Reading an RRM-domain interface one mutation at a time

The target is an RNA recognition motif (RRM) domain-containing protein from the bacterium Niveibacterium. RRMs are small, common folds best known for binding RNA. The binder is an antibody Fv, a heavy-chain variable domain (VH) paired with a light-chain one (VL). Nothing here was tested at the bench: the structures, the contacts and every effect on binding are a model's predictions.

Target sequence: MSLWIANINPEATDDDIRELVRKYCGIEVPEIRREPGDGTRPAAQLIFPDVNNTVLQEFQKRLHGMFWKERTISVQIM

Starting design, VH then VL: VH: DVQLVESGGGLVQPGGSRKLSCAASGFTFSEYDMHWVRQAPEKGLEWVAYILDPKNLKYYADTVKGRFTISRDNPKNTLFLQMTSLRSEDTAMYYCARAVYDEKNGANGIDVWGAGTTVTVSS VL: DIQLTQSPASLAVSLGQRVTISCRASESRIYNGLNRIQWYQQKPGQPPKLLIYATSKLHSGVPARFSGSGSGTDFSLNIHPVEEDDIAMYFCQQIGLLHVTFGGGTKLEIK

Predicted structure:
């Protein structure tokens, strides 16, 4: 199971993403896969192999639509 | 000084309702997650509810879900707990509590507690 | 939901001794073993006070004779040397995603 986070500030580091998830979701992200796309709306896939769909829905609820590092991020479960 | 002051407790009959208030001062109230924690006489601590800002997400212990509502009025620096369908097992001291997130260590702690207000549910 | 089991329920020790209070979590659900346990002290007639957060970090103003440790499902609070001011109830706690859990408490007395 994974989260797709889109519209990330291009200067955000993996550590910035880990802190965001740690603060609002209380978990360390095991793996982050960056997706640059065409560069206008960078995204990242957060891989949670041991997290069930109910927990991922709660993570999405906490993060989706948040104004973070000057952008409103979108979060989808994949 | 950082302070939390609860009010609104008292004696209430089973099935009754009561609204607790918590006045916060000495910090920027809207920046902190807030909790209600209760303690029955000579018993341990039991978490009741917490509220997250700015998403206005509310979480409840199973024992109170559907009966209690946590809310906050940030302009007035006030946290609330609306209690309905009260039962004898809800008799307790109710504490208002502030949580802080330590970014360096990646963890939350409840660093400020009020003195509490007592709710007694008795026929 | 994570349940926290504290032991012992009560103990009495002499001044200057070492005390170890155990807190066991029913699961290590936090990914990569990052259960973060808080410890609180509660003296009679007072609200709780934060001692330790993030398993081992002392809260501001807490004496160094308090320490916390643990990982996985097993956590402990250590007090050495015990002083008269330490007569209190002690609670472990975990803040989870959907629920917050406290241990049942440990009463510390001085012989």
């Amino acid at each position: 199971m994974s989260l797709w986070i889109a519209n990330i500030n291009p200067e955000a580091t993996d550590d910035d993403i880990r802190e965001l998830v740690r603060k609002y979701c209380g978990i360390e992200v095991p793996e982050i896969r960056r997706e640059p796309g065409d560069g206008t709306r960078p995204a990242a896939q957060l891989i949670f192999p041991d997290v069930n769909n109910t927990v991922l829905q709660e993570f999405q609820k906490r993060l989706h639509g948040m104004f973070w590092k000057e952008r409103t991020i979108s979060v989808q479960i994949m | 000084d950082v302070q939390l002051v609860e009010s609104g407790g008292g004696l209430v009959q089973p099935g009754g309702s009561r609204k607790l208030s918590c006045a916060a001062s000495g910090f920027t109230f809207s920046e902190y997650d807030m909790h209600w924690v209760r303690q029955a006489p000579e018993k341990g601590l039991e978490w009741v509810a917490y509220i997250l800002d700015p998403k206005n997400l509310k979480y409840y212990a199973d024992t109170v879900k559907g009966r209690f509502t946590i809310s906050r009025d940030n302009p007035k620096n006030t946290l609330f707990l609306q209690m309905t369908s009260l039962r004898s097992e809800d008799t307790a001291m109710y504490y208002c509590a502030r949580a802080v997130y330590d970014e360096k260590n990646g963890a939350n702690g409840i660093d400020v507690w009020g003195a509490g207000t007592t709710v007694t549910v008795s026929s | 939901d994570i349940q926290l089991t504290q032991s012992p329920a009560s103990l009495a020790v002499s001044l200057g001794q070492r005390v170890t209070i155990s807190c066991r979590a029913s699961e290590s659900r936090i990914y990569n073993g990052l259960n973060r346990i808080q410890w609180y002290q509660q003296k009679p007639g007072q609200p709780p006070k934060l001692l330790i957060y993030a398993t081992s970090k002392l809260h501001s103003g807490v004496p160094a004779r308090f320490s916390g440790s643990g990982s996985g499902t097993d956590f402990s609070l250590n007090i050495h040397p015990v002083e008269e001011d330490d007569i209190a109830m002690y609670f472990c706690q975990q803040i989870g995603l959907l629920h917050v859990t406290f241990g049942g408490g440990t009463k510390l007395e001085i012989k």

Residues are numbered sequentially along each chain, so antibody positions may differ from standard schemes.

The starting design sits on a charged patch of the target, with basic R22, K23, K61 and R62 interspersed with acidic E19, E28 and E58. Greasy spots such as I27 and F59 lie among them. In the model, VH covers the R62 side. Y50 and Y59 hydrogen-bond to R62, L52 and L57 pack against it, and K55 reaches the backbone of H64. Y59 also bonds to E58. Further along, VH Y101 holds the backbone of K23, while VH E103 sits uncomfortably near E19, acid facing acid. VL covers the other side: Y31 rests on I27, L34 on E28, and R36 bonds to the backbone of G26. VL L97 nestles among C25, E58, F59 and R62, with L98 beside it on E58. This design is the first baseline.

Round 1 combines VH Y59E with VL Y31V. Predicted binding is weakened relative to the baseline, which stays as it was. Y59 had been bonding to and packing on both E58 and R62, and Y31 had been packing on I27. With both mutations in, the model no longer places either residue with confidence. Glutamate gives up tyrosine's ring and brings a negative charge close to E58, a likely problem, though the pair can't be separated.

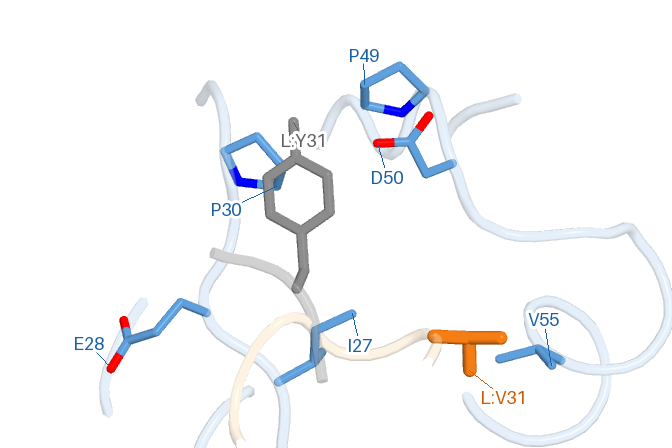
VL Y31V laid onto the earlier design's pose, near target residues I27, D50 and V55; the old side chain is gray, the new one orange and the target blue. Here and below, any dashes link polar atoms that lie close in one sampled model; the description keeps to bonds found in a majority of the models.

Round 2 pairs VH Y101F with VL R29L. With these two mutations, the modelled interaction is undisturbed, and the baseline is kept. Y101 loses its hydrogen bond to the K23 backbone, since phenylalanine has no hydroxyl, but the ring still packs on K23 and now on R22 too. The backbone of VH E103 also picks up a bond to R22. R29 had only grazed D50, and L29 finds no lasting partner. Keeping the aromatic ring may be what makes up for the lost bond.

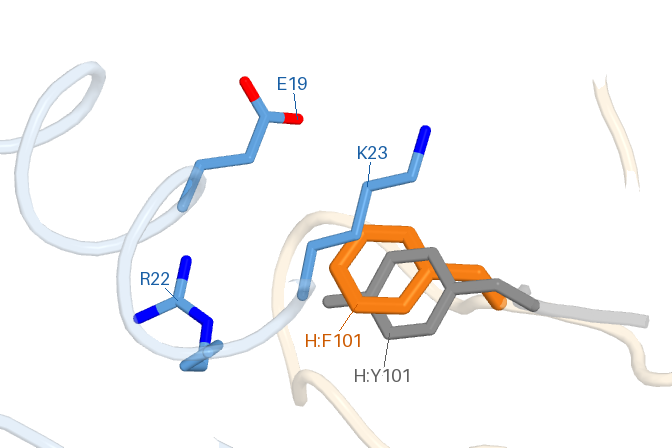
VH Y101F beside target residues E19, R22 and K23.

Round 3 makes one mutation, VH Y59F. The predicted affinity flag points down, so the baseline stands. The change removes a single hydroxyl, the group that lets tyrosine hydrogen-bond to E58 and R62. Phenylalanine could still offer its ring, but the model finds no reliable placement for it. The likely reading is that a polar, charged neighborhood misses that hydroxyl.

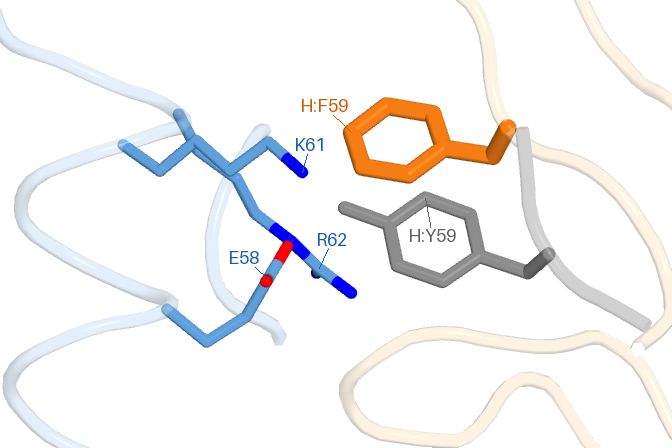
VH Y59F beside target residues E58, K61 and R62.

Round 4 repeats VH Y59F and adds VL L34A. This variant behaves as a compromised binder in the predictions, and the baseline is unchanged. Y59F had already weakened the design by itself, so the result says little about L34A. Alanine is much smaller than leucine and would cover less of E28, but neither new residue gets a dependable pose.

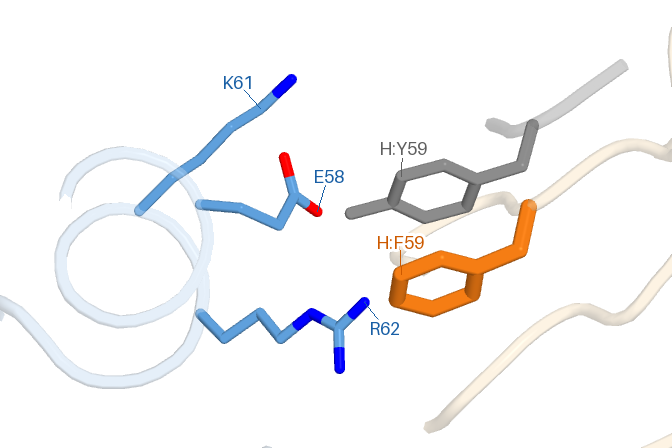
VH Y59F, here in the variant that also carries VL L34A, beside target residues E58, K61 and R62.

Round 5 joins VH K55N with VL L97M. For this variant, the predicted binding affinity declines, and the baseline holds. K55 had packed on R62 and bonded to the H64 backbone; L97 had packed on C25, E58, F59 and R62, with its own backbone bonding to R62. Neither replacement is placed confidently. Asparagine is shorter than lysine and may not reach as far, but either mutation could be responsible.

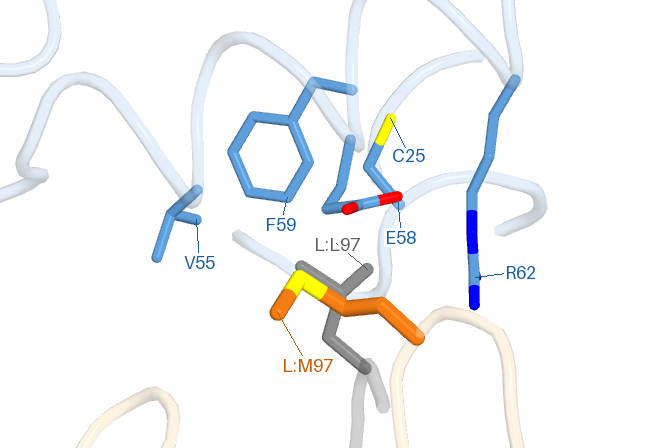
VL L97M among target residues C25, V55, E58, F59 and R62.

Round 6 brings together VH E103F and VL L34D. Incorporating them is not expected to alter affinity, and the baseline stays. F103 removes the clash of charges with E19 and packs on K23 instead. D34, now an acid near acidic E28, loses the packing L34 had there. VH K55 gains a bond to the K61 backbone, while VL L97 stops packing on R62. One mutation's benefit may be cancelling the other's cost, but the pair can't show that.

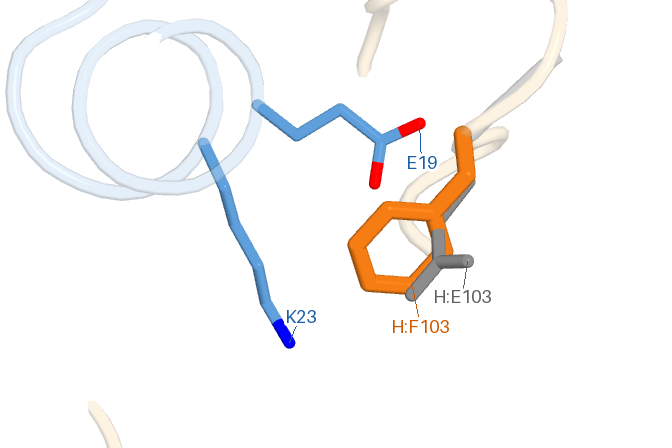
VH E103F near target residues E19 and K23.

Round 7 tries VH L52D with VL R36I. Binding is predicted to be weaker than the baseline's, so the baseline remains. L52 had packed on R62, and R36 had bonded to the G26 backbone. Both new side chains are left without a trustworthy position. Isoleucine's side chain cannot hydrogen-bond, so losing the G26 contact is a plausible part of the cost. The opposite charge that D52 brings near R62 evidently doesn't rescue the pair.

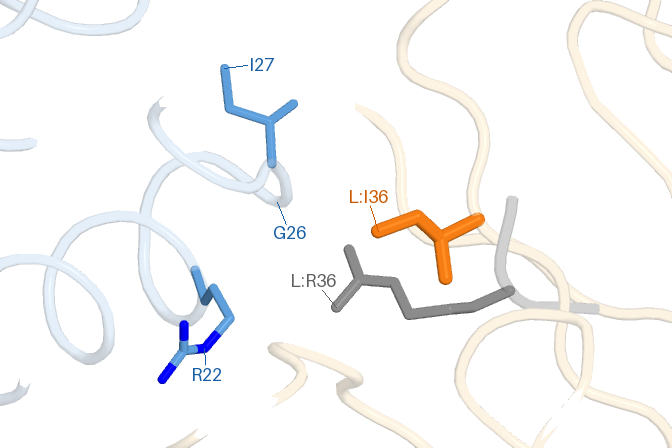
VL R36I near target residues R22, G26 and I27.

Round 8 makes a single mutation, VH N108H. Due to N108H, the modelled interaction is reinforced, and this design becomes the new baseline. N108 had no stable contact with the target. H108 hydrogen-bonds to the backbone of K23, close to where Y101 already works. Histidine's larger side chain probably reaches a partner that asparagine's does not.

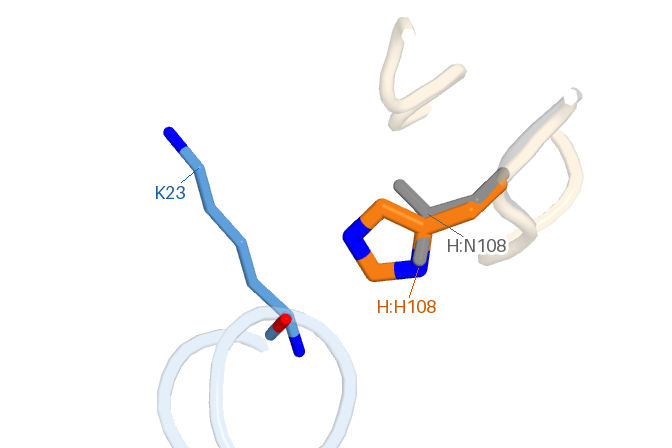
VH N108H beside target residue K23.

Round 9 combines VH Y50W and VH Y59F. The predicted affinity flag reads flat, and the baseline stays. W50 loses the hydrogen bond to R62, and F59 keeps only its packing on R62. Nearby contacts shuffle: K55 gains the K61 backbone and M66, L52 lets go of R62, and VL L34 picks up I27. Y59F weakened the earlier baseline when tested alone, so these gains may be compensating here.

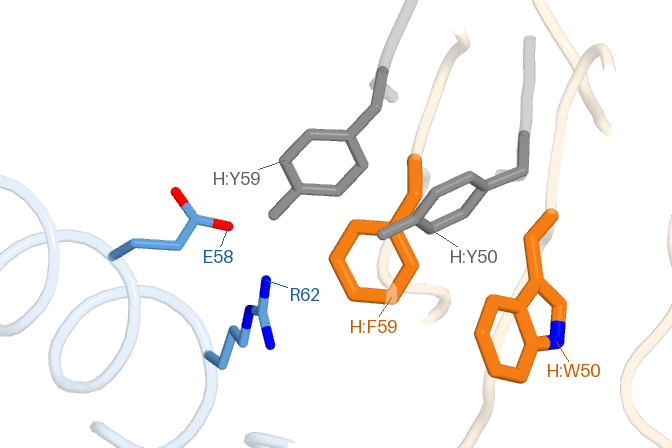
VH Y50W and Y59F beside target residues E58 and R62.

Round 10 places two methionines side by side, VH L52M and VH D53M. This variant behaves as a much improved binder in the predictions and becomes the new baseline. M52 packs on R62 just as L52 did, and M53 only skims Y24, as D53 did. K55 gains a bond to the K61 backbone and VL L97 reaches V55, but Y50 loses its bond to R62. The contacts don't account for so large a gain, and the pair doesn't show which methionine matters more.

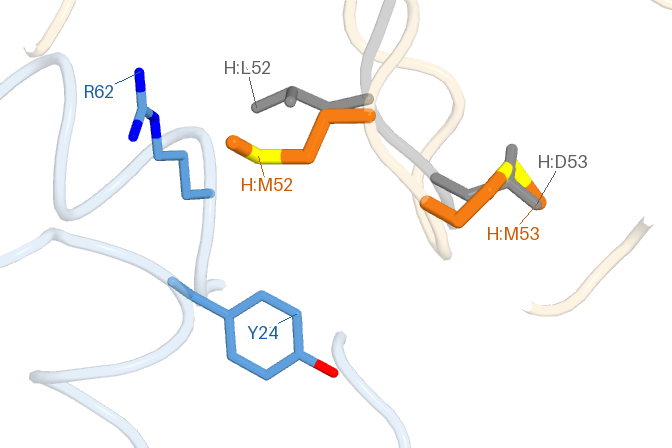
VH L52M and D53M near target residues Y24 and R62.

Round 11 tests VH E103D with VL L97F. For this variant, the predicted affinity declines, and the baseline stays. F97 keeps all of L97's listed contacts, with V55, E58, F59 and R62. D103 still puts a negative charge near E19 but no longer packs on it, perhaps because it is shorter. That is a small change, and the contacts leave much of the drop unexplained.

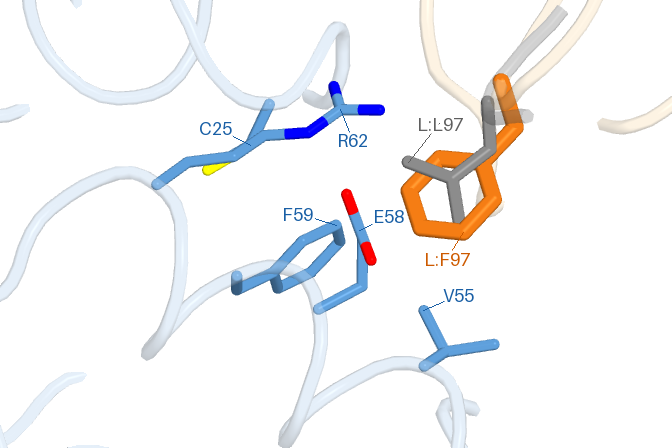
VL L97F among target residues C25, V55, E58, F59 and R62.

Round 12 introduces VL Y31K and VL G33Y. Together they are expected to boost affinity, and the design carrying them becomes the new baseline. Y31 had been packing on V51 and V55; K31 turns to D50 and forms a salt bridge, positive against negative. Y33 adds a side chain where glycine had none, and it packs on G26. Around them, VL I30 settles on V55, N32 on E28, and L34 gains a backbone-to-backbone bond with G26. The salt bridge is a likely contributor, but the two mutations were not separated.

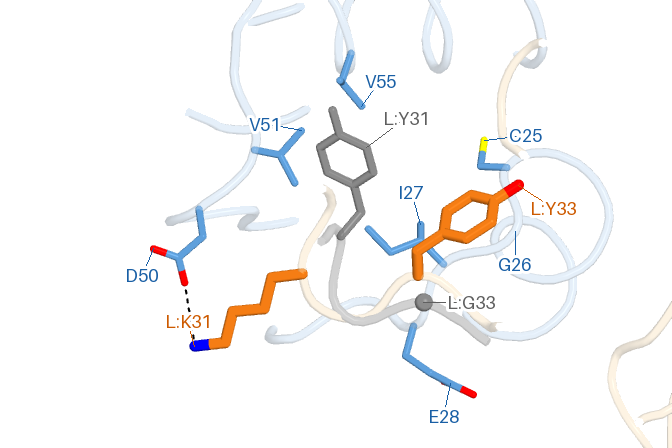
VL Y31K and G33Y near target residues G26, D50, V51 and V55.

Round 13 pairs VH Y50R with VH K55A. Predicted binding is unchanged relative to the baseline, which is kept. R50 puts a second positive charge near R62, and A55 gives up K55's bonds to the K61 and H64 backbones. Both changes look unfavorable, so the contacts don't explain why the prediction holds level.

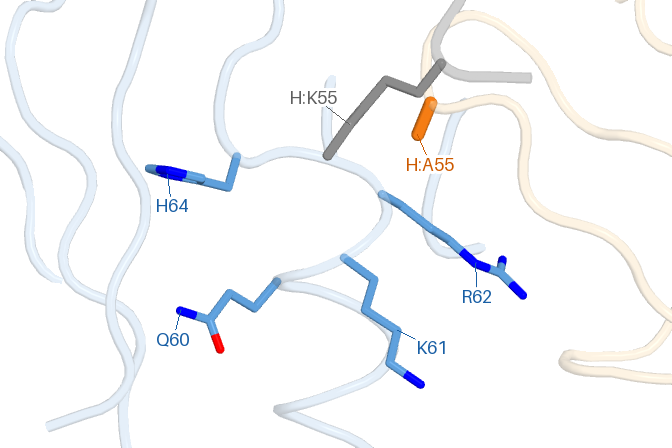
VH K55A near target residues Q60, K61, R62 and H64.

Round 14 makes two VL mutations, L34Y and L97A. With them, the modelled interaction is severely undermined, and the baseline stays. Y34 keeps its backbone bond to G26 but trades packing on E28 for I27. A97 keeps F59 and the backbone bond to R62 but loses V55 and E58. I30 and Y33 also lose their packing. Alanine is probably too small to fill leucine's place, though L34Y may share the blame.

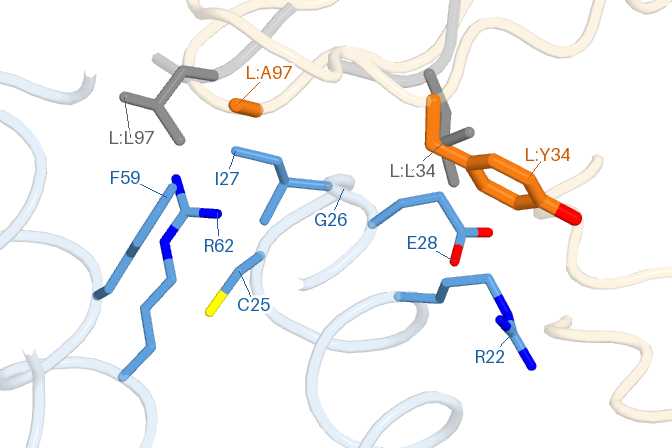
VL L34Y and L97A near target residues G26, I27, E28, F59 and R62.

Round 15 changes one residue, VL L98F. The predicted affinity flag is flat, so the baseline doesn't move. F98 packs on E58 just as L98 did, and L34 additionally touches I27. The position seems to accept either a leucine or a larger aromatic ring.

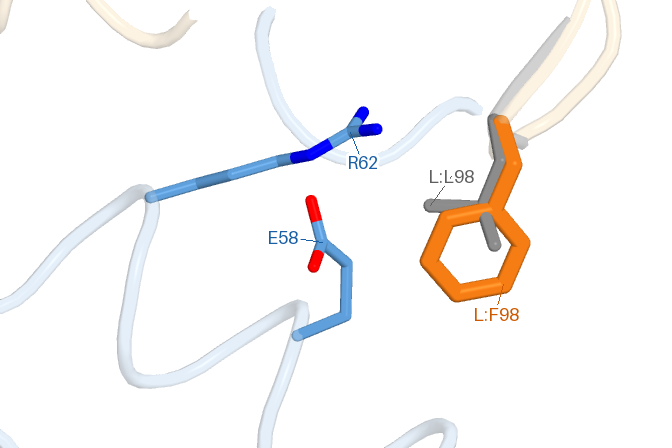
VL L98F beside target residues E58 and R62.

Round 16 enlarges two neighbors, VH K55R and VH Y59W. This variant behaves as a badly compromised binder in the predictions, and the baseline stands. R55 bonds to the R62 and H64 backbones and packs on M66. W59 still bonds to E58 but no longer to R62, and M52 and P54 lose several of their contacts. The extra bulk may be pushing neighbors out of place, but which mutation does the harm is unresolved.

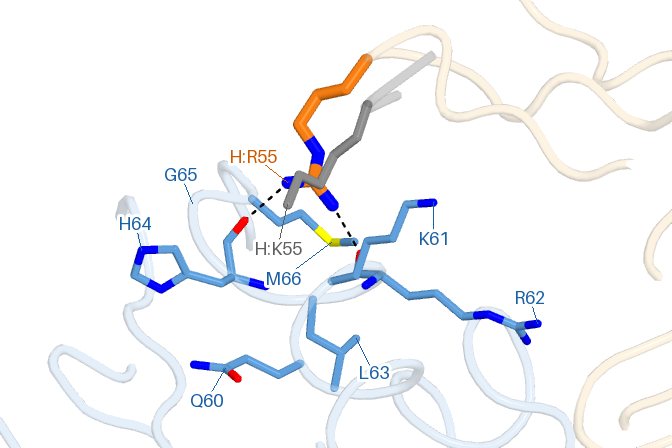
VH K55R near target residues K61, R62, H64 and M66.

The best design overall is therefore the one from round 12. It carries VH L52M, D53M and N108H with VL Y31K and G33Y, and it is predicted to bind far better than the starting design.

Final design, VH then VL: VH: DVQLVESGGGLVQPGGSRKLSCAASGFTFSEYDMHWVRQAPEKGLEWVAYIMMPKNLKYYADTVKGRFTISRDNPKNTLFLQMTSLRSEDTAMYYCARAVYDEKNGAHGIDVWGAGTTVTVSS VL: DIQLTQSPASLAVSLGQRVTISCRASESRIKNYLNRIQWYQQKPGQPPKLLIYATSKLHSGVPARFSGSGSGTDFSLNIHPVEEDDIAMYFCQQIGLLHVTFGGGTKLEIK

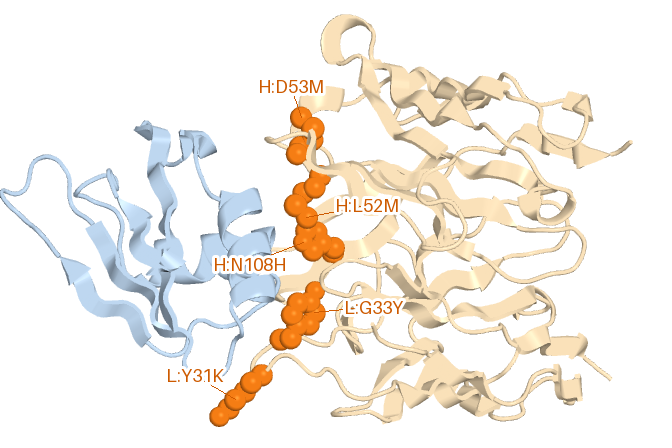
The whole final complex, with the target pale blue, the binder pale orange and the side chains that differ from the start shown as orange spheres.

What does this target want from a binder? Around E58 and R62, the predictions favor tyrosine at VH 59, with both ring and hydroxyl. Phenylalanine alone weakened the design, though it was tolerated alongside Y50W, and the glutamate and tryptophan variants, each tested with a partner, also fell. At VH 52, a flexible, greasy side chain against R62 looks better than an acid; methionine did well there, but only together with D53M. VH K55 makes good contacts, yet its importance is unsettled, since alanine was tolerated in one pair while asparagine and arginine sat in losing ones.

At the K23 backbone, histidine at VH 108 has the cleanest support, as a single mutation with a plain predicted gain. An aromatic ring at VH 101 suits the same area, with or without its hydroxyl. VH 103 remains open: its acid sits near E19, but no variant there has beaten it.

On the VL side, a positive charge at 31 suits D50, and tyrosine at 33 covers G26, with the credit shared between them. Leucine is the safest choice at 97, where methionine, phenylalanine and alanine all appeared in weakened pairs. Leucine also remains the choice at 34, although aspartate was tolerated in one pair, and 98 accepts leucine or phenylalanine. What the predictions advise against is stripping the hydroxyl from Y59 without compensation, shrinking L97, or adding bulk at VH 55 and 59 together.